User: The target is a tetratricopeptide repeat-containing protein from Desulfobacterales.

Target sequence: MEENKAENDAREENKAENSAVGTRLGDLLVQKGIENVETAPYEARIKYLEQENKNLEQKNKDISEKLASLKAVMEQKNDVLSEELAHQKSLIQKMEQEKIGAADSLFKRAVQELKEENYIDAMGMLQAHMIYEPENTKAMINLAVAYAELDYHDRAKKMLHNVLEHDPDNETAKKNLAILNEDQV

Starting minibinder: ELSPEERKELRRALRLQRMQLRRRLRAEGYSKEDIDALVNGAETGDAQEILSENDEDDDLFELPPPP

The two are predicted to dock like this:
């Protein structure tokens, strides 16, 4: 509704311009009517283009403001997502540390039980440790020793073979396996 | 006295000796309680001290050789 005074030239001018034309006659007299007649189509076109340029400038301003607003919203969402991601990473790290601590505690306790020759307790703790760390070759070797001292020779040999599948150069596993094969009762 | 490496090797050797002695006593029919008493009585105080030391690097076990 704001363009209401765009009372343009060619539409309304025939009636109201008759009275205003007399006032503007001095402008036409500067160049005679011929030059004013020659330039009149260009003057109307220039005014139209000037108005169109102003309209386009306003549209560009509106688009720029919308883009800035959208960018601000996207940046805010990115900040929130970044904070949520950092929180989730912190929780995962805390859970991982608790899991590592439990597994390490089981292994250290099993080693102490082996030193005290409590092979049943050591076996249980090493089996539990291997739920957390199924590829720990030290735990496999120590479990095989517990099995051997409890007379579970087949289980001990199987465990040592598993160690050698993961680490073919493991000298302790080779030595213990050789002893079990020699000590077969 | 002994270097840390020498003390670790001595502990390993003492552990293997204890394990082998316990295996011989089991083969002769002794109960676990009797084996514990015999092994404890046969070991010197110095050997027991070395065997009881907490060394985190001493966490891998070997089987004793056959008797």
């Amino acid at each position: 509704m704001e363009e209401n005074k765009a009372e343009n030239d060619a539409r309304e001018e025939n009636k109201a311009e008759n009275s205003a034309v007399g006032t503007r006659l001095g402008d036409l007299l500067v160049q005679k009517g011929i030059e004013n007649v020659e330039t009149a189509p260009y003057e109307a076109r220039i005014k139209y283009l000037e108005q169109e340029n102003k309209n386009l400038e306003q549209k560009n301003k509106d688009i720029s403001e919308k883009l800035a607003s959208l960018k601000a919203v996207m940046e805010q969402k990115n900040d929130v997502l970044s904070e949520e991601l950092a929180h989730q990473k912190s929780l995962i790290q805390k859970m991982e540390q608790e899991k590592i601590g439990a597994a390490d505690s089981l292994f250290k306790r099993a080693v102490q039980e082996l030193k005290e020759e409590n092979y049943i307790d050591a076996m249980g703790m090493l089996q539990a440790h291997m739920i957390y760390e199924p590829e720990n070759t030290k735990a496999m070797i120590n479990l095989a020793v517990a099995y051997a001292e409890l007379d579970y020779h087949d289980r001990a040999k199987k465990m040592l073979h598993n160690v050698l599948e993961h680490d073919p150069d493991n000298e302790t596993a080779k030595k213990n396996l050789a002893i079990l094969n020699e000590d077969q009762v | 006295e002994l270097s840390p490496e020498e003390r670790k090797e001595l502990r390993r050797a003492l552990r293997l000796q204890r394990m082998q002695l316990r295996r011989r006593l089991r083969a002769e029919g002794y109960s676990k309680e009797d084996i514990d008493a015999l092994v404890n009585g046969a070991e010197t105080g110095d050997a027991q001290e070395i065997l009881s030391e907490n060394d985190e690097d001493d966490d891998l076990f070997e089987l004793p050789p056959p008797p």

Model: All structures and binding effects discussed here are predicted, not measured.

User: What happens on changing the binder's arginine 15 to alanine, arginine 22 to histidine, arginine 26 to leucine and proline 66 to valine?

Model: In the binder's first helix, Arg15 sits near the target's like-charged Lys115, while Arg22 and Arg26 form salt bridges with target Glu117 and Glu149. Pro66, in the tail, rests against target Glu182. The mutant is predicted to impair binding severely compared with the starting design, which remains the reference. It has no reliable placement on the target, so losing the salt bridges may outweigh any relief of repulsion.

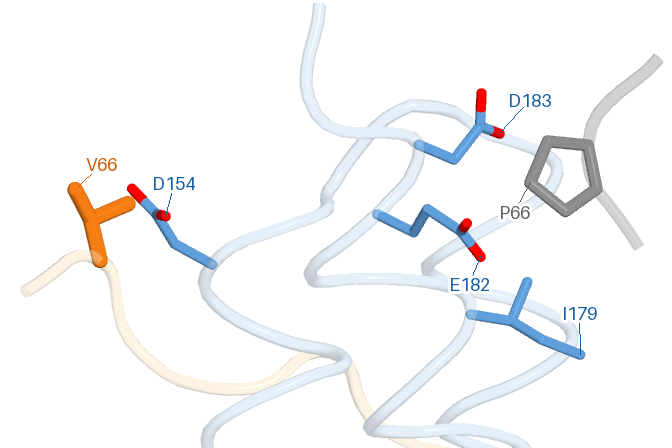
Proline 66 to valine, overlaid on the reference pose, with the old side chain gray, the new one orange, and target Asp154, Ile179, Glu182 and Asp183 blue. In every panel, a dashed line is a polar contact in that particular model; the text goes by what most predictions agree on, which may be fewer bonds.

User: What about arginine 23 to glutamine and leucine 60 to glutamate?

Model: Binder Arg23 pairs with target Glu149, and the tail's Leu60 lies against target Lys138, Ile141 and Thr172. These changes are predicted to be very damaging. No dependable complex emerges, plausibly because a salt bridge goes and a charge enters a partly nonpolar site.

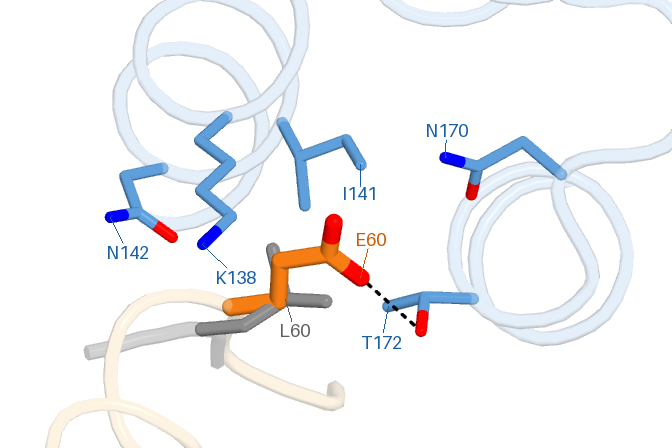
Leucine 60 to glutamate, with target Lys138, Ile141, Asn142 and Thr172.

User: And arginine 23 to glutamate, lysine 32 to arginine, aspartate 58 to serine and proline 64 to leucine?

Model: Beyond Arg23's bridge, the binder's contacts here are faint: Lys32 with target Glu117, Asp58 with target Val111 and Lys115, and Pro64 with target Glu149 and Ile179. The combination is predicted to be very harmful. Its placement is uncertain, though the new Glu23 could repel target Glu149.

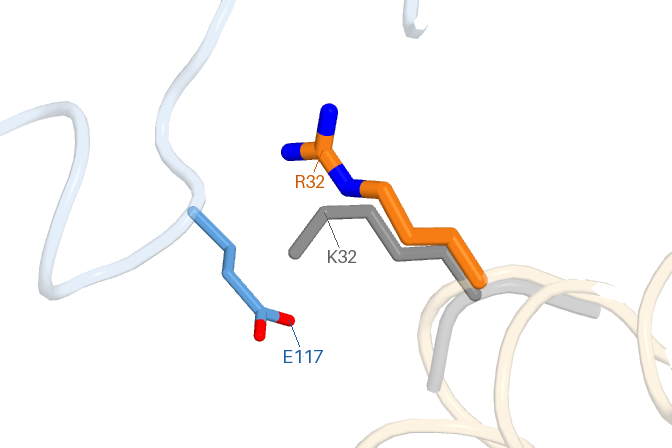
Lysine 32 to arginine, overlaid on the reference pose, with target Glu117.

User: How do arginine 18 to tryptophan and glutamate 62 to arginine fare?

Model: Binder Arg18 leans against target Glu117, while Glu62 grazes target Val145, Thr172, Lys175 and Asn176. Binding is predicted to be greatly impaired, with no clear docking arrangement. Tryptophan may suit its acidic neighbour poorly, and arginine may repel target Lys175.

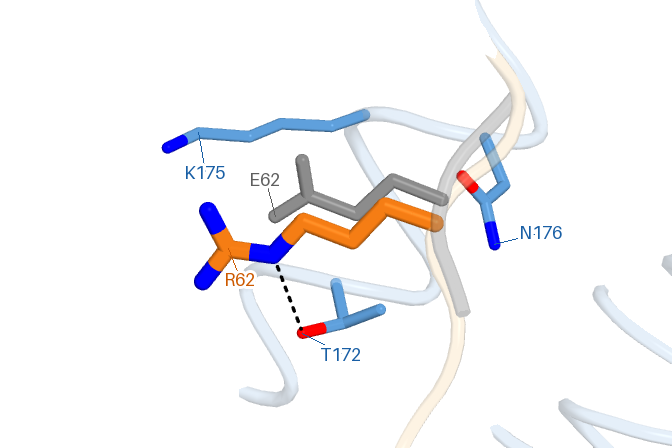
Glutamate 62 to arginine, with target Thr172, Lys175 and Asn176.

User: What of arginine 18 to leucine with leucine 60 to arginine?

Model: Binder Arg18 meets target Glu117, and Leu60 covers the patch around target Ile141. This mutant is predicted to be highly damaging too, and cannot be placed reliably. Both charges at position 60 now accompany large losses, suggesting a nonpolar preference, although neither appears alone.

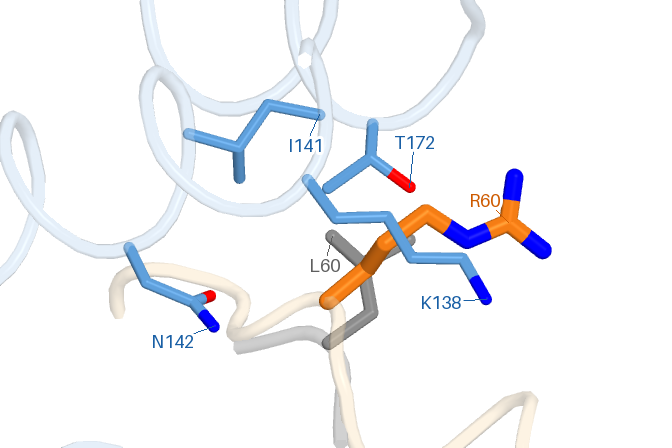
Leucine 60 to arginine, with target Lys138, Ile141, Asn142 and Thr172.

User: What about glycine 41 to alanine and glutamate 43 to threonine?

Model: Gly41, in the binder's second helix, and Glu43, in the following loop, make no lasting target contact. The pair is predicted to improve binding, and this mutant becomes the reference. Binder Asp55 and Asp58 gain backbone hydrogen bonds to target Lys115. Alanine favors helices more than glycine does, so a steadier fold might help position the tail.

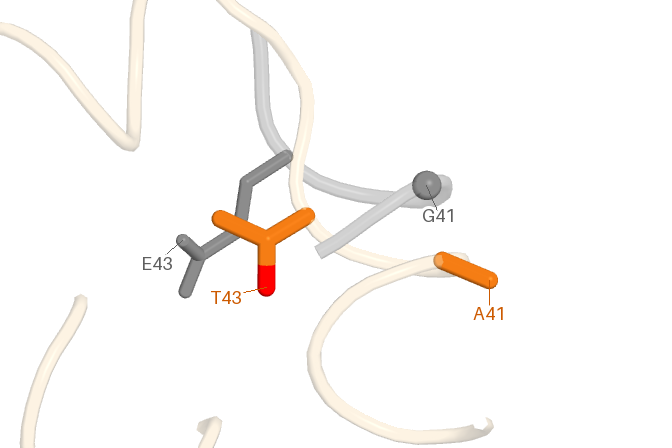
Glycine 41 to alanine and glutamate 43 to threonine, with no target residue close enough to draw.

User: And tyrosine 30 to lysine with glycine 45 to proline?

Model: Neither Tyr30, in a binder loop, nor Gly45, in its third helix, consistently reaches the target. Together the changes are predicted to be advantageous, and both join the reference. The new residues make no steady contact either, so contacts do not explain the gain.

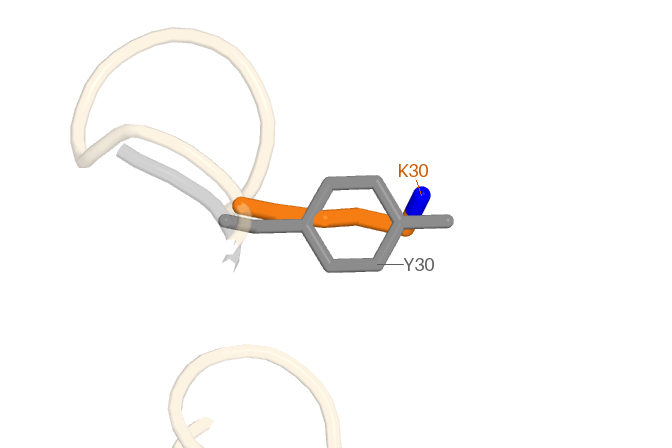
Tyrosine 30 to lysine, with no target residue close enough to draw.

User: What follows from arginine 22 to isoleucine, aspartate 58 to tyrosine, aspartate 59 to glutamine and phenylalanine 61 to threonine?

Model: Binder Arg22 pairs with target Glu117, and Asp58's backbone bonds to target Lys115. Binder Asp59 bridges to target Lys138 and touches Phe107 and Val111, while binder Phe61 nestles among target Val111, Leu114, Lys115, Asn142 and Val145. Replacing them is predicted to be very harmful. No trustworthy arrangement results, probably reflecting the combined loss of charge pairing and aromatic packing.

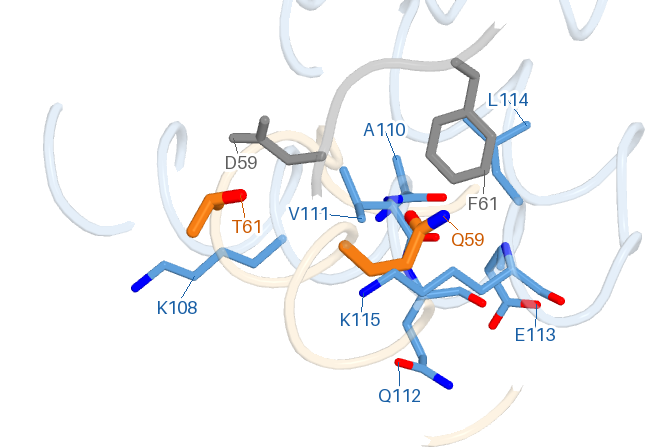
Phenylalanine 61 to threonine and aspartate 59 to glutamine, overlaid on the reference pose, with target residues including Val111, Leu114 and Lys115.

User: How about arginine 22 to glutamine, aspartate 58 to tyrosine, leucine 60 to histidine and glutamate 62 to arginine?

Model: Binder Arg22, Asp58 and Leu60 engage target Glu117, Lys115 and the Ile141 patch respectively, and in this reference Glu62 forms a salt bridge with target Lys175. The mutant is predicted to impair binding sharply. Its position is unresolved, but broken charge pairs and a more polar residue 60 are plausible causes.

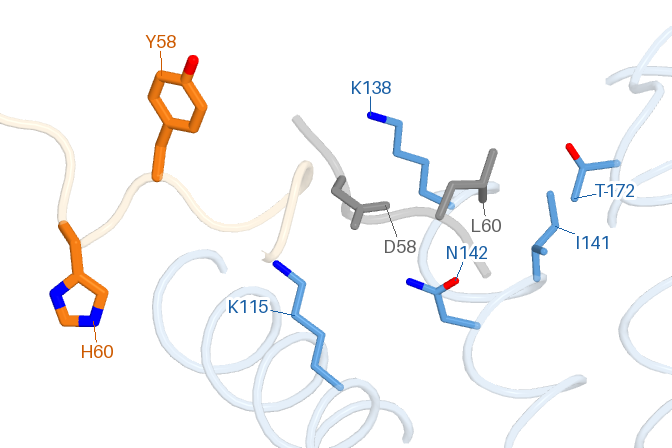
Aspartate 58 to tyrosine and leucine 60 to histidine, overlaid on the reference pose, with target Lys115, Lys138, Ile141 and Thr172.

User: And glutamate 1 to aspartate with glutamate 56 to proline?

Model: Both sit in binder loops without persistent target contacts. The changes are predicted to be tolerated, leaving binding about the same, so the reference stays. Binder Arg18 gains packing against target Glu117, but neither new residue engages the target, which may explain the neutral result.

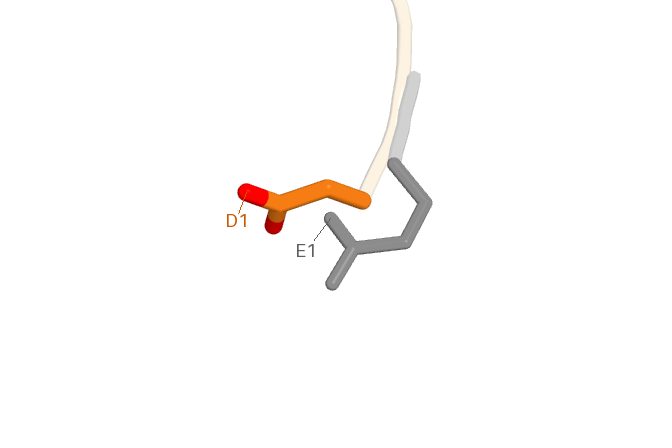
Glutamate 1 to aspartate, with no target residue close enough to draw.

User: What about aspartate 59 to glutamate and proline 66 to glutamate?

Model: Binder Asp59 sits against target Phe107, Val111 and Lys138, and Pro66 against target Glu182. This pair is predicted to be harmful and is not kept. Glu59 retains the salt bridge to target Lys138 but stops packing against it, while Glu66 meets the target's like-charged Asp183. The backbone bonds from binder Asp55 and Asp58 to target Lys115 also disappear. Repulsion, a poorer fit of the longer side chain, or both may unsettle the tail.

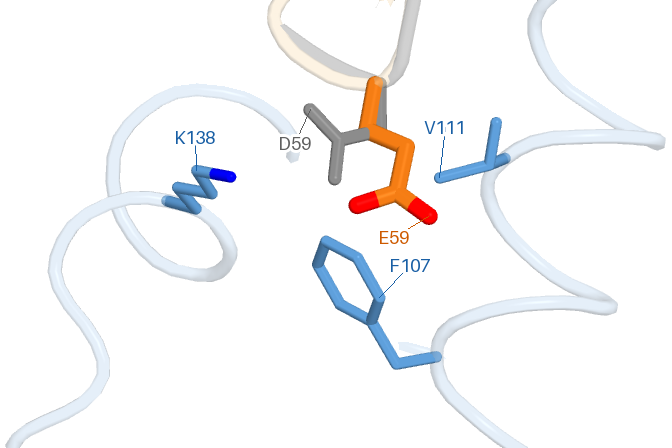
Aspartate 59 to glutamate, with target Phe107, Val111 and Lys138.

User: How do arginine 22 to valine and phenylalanine 61 to glycine fare?

Model: Binder Arg22 bridges to target Glu117. Phe61 fills the site around target Leu114 and Val145, with backbone bonds to target Asn142 and Asn176. The changes are predicted to be severely damaging. Gly61 keeps those bonds but loses the packing, and Val22 touches target Glu117 without a salt bridge. Elsewhere, binder Arg23, Arg26 and Asp55 lose links to target Asp183, Glu149 and Lys115 respectively. Binder Arg18 gains a bond to target Lys115's backbone, but binder Arg12 and Arg15 approach target lysines. Backbone bonding apparently cannot make up for the missing side chains.

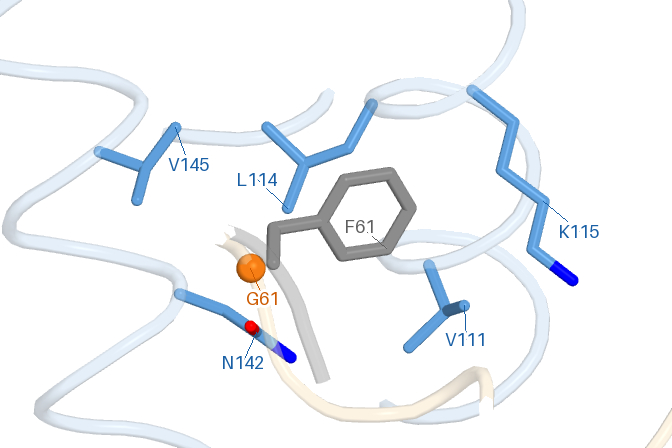
Phenylalanine 61 to glycine, with target Val111, Leu114, Lys115, Asn142 and Val145.

User: What of arginine 18 to asparagine and methionine 19 to arginine?

Model: In the reference, binder Arg18 forms a salt bridge with target Glu117, and Met19 rests on target Glu149. Binding is predicted to be heavily impaired, and no convincing complex forms. Asparagine cannot keep the bridge, and a positive charge one position along seems to be no substitute.

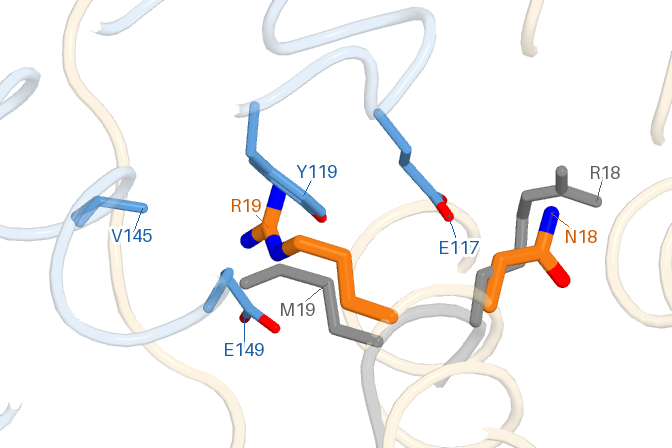
Methionine 19 to arginine and arginine 18 to asparagine, with target Glu117, Tyr119, Val145 and Glu149.

User: And leucine 38 to arginine, asparagine 40 to aspartate, threonine 44 to serine and glutamate 56 to proline?

Model: Leu38 and Asn40 lie in the binder's second helix, Thr44 and Glu56 in loops, all without stable target contacts. The set is predicted to be helpful and becomes the reference. The replacements also stay off the interface, while binder Arg18 gains packing with target Glu117 and Phe61 loses it with target Asn142. The benefit looks indirect and cannot be assigned to one change.

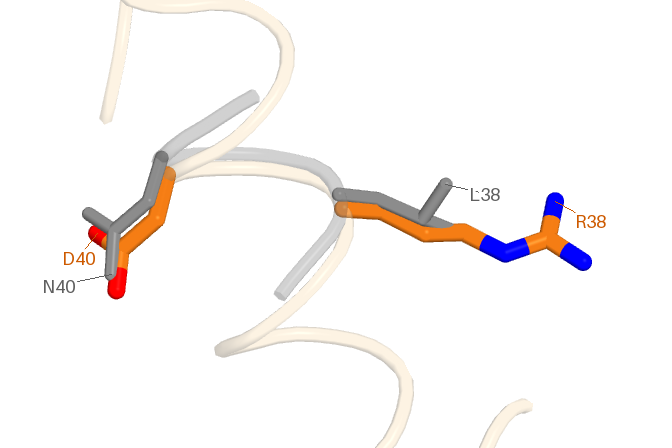
Leucine 38 to arginine and asparagine 40 to aspartate, with no target residue close enough to draw.

User: What about arginine 18 to histidine and aspartate 59 to isoleucine?

Model: Binder Arg18 and Asp59 form salt bridges with target Glu117 and Lys138. The mutant is predicted to impair binding greatly. His18 hydrogen-bonds to target Glu117 and Ile59 still touches target Val111 and Lys138, but the bridges vanish, as does binder Asp58's backbone bond to target Lys115. Contact without complementary charge appears insufficient at one or both sites.

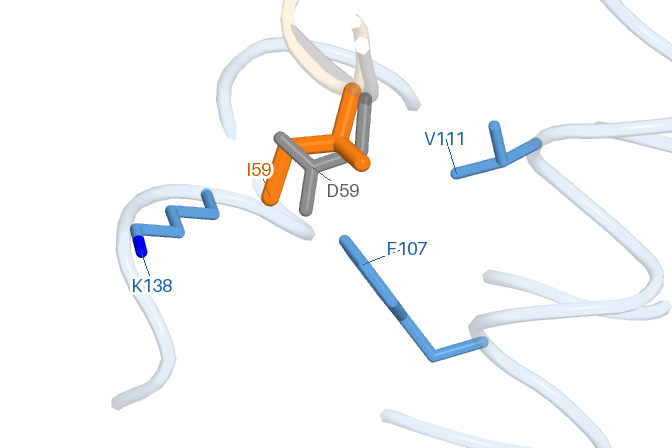
Aspartate 59 to isoleucine, with target Phe107, Val111 and Lys138.

User: Which design is best overall?

Model: The reference carrying Lys30, Arg38, Asp40, Ala41, Thr43, Ser44, Pro45 and Pro56 is predicted to bind far better than the start.

Its sequence: ELSPEERKELRRALRLQRMQLRRRLRAEGKSKEDIDARVDAATSPDAQEILSENDPDDDLFELPPPP

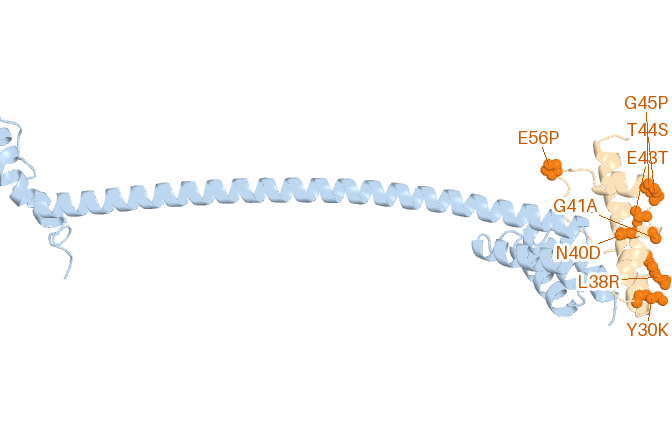
The whole final complex, with the target pale blue, the binder pale orange and side chains that differ from the start as orange spheres.

User: What does this target want from a binder?

Model: The predictions favor a tail with nonpolar anchors: Leu60 against target Ile141, aromatic Phe61 among target Val111, Leu114 and Val145, and Leu63, never varied, against target Ala148, Ile179 and Leu180. The tail's backbone bonds to target Lys115, Asn142 and Asn176, and its acidic Asp59 and Glu62 pair with target Lys138 and Lys175. On the binder's first helix, they favor positive side chains, with Arg18 and Arg22 facing target Glu117, and Arg23 and Arg26 facing target Glu149.

They disfavor removing those charges, charging position 60, shrinking position 61 or placing an acid near target Asp183, although every mutant combines changes, so individual effects are inferred. The predicted gains all come from keeping the contacting residues and changing positions away from the interface.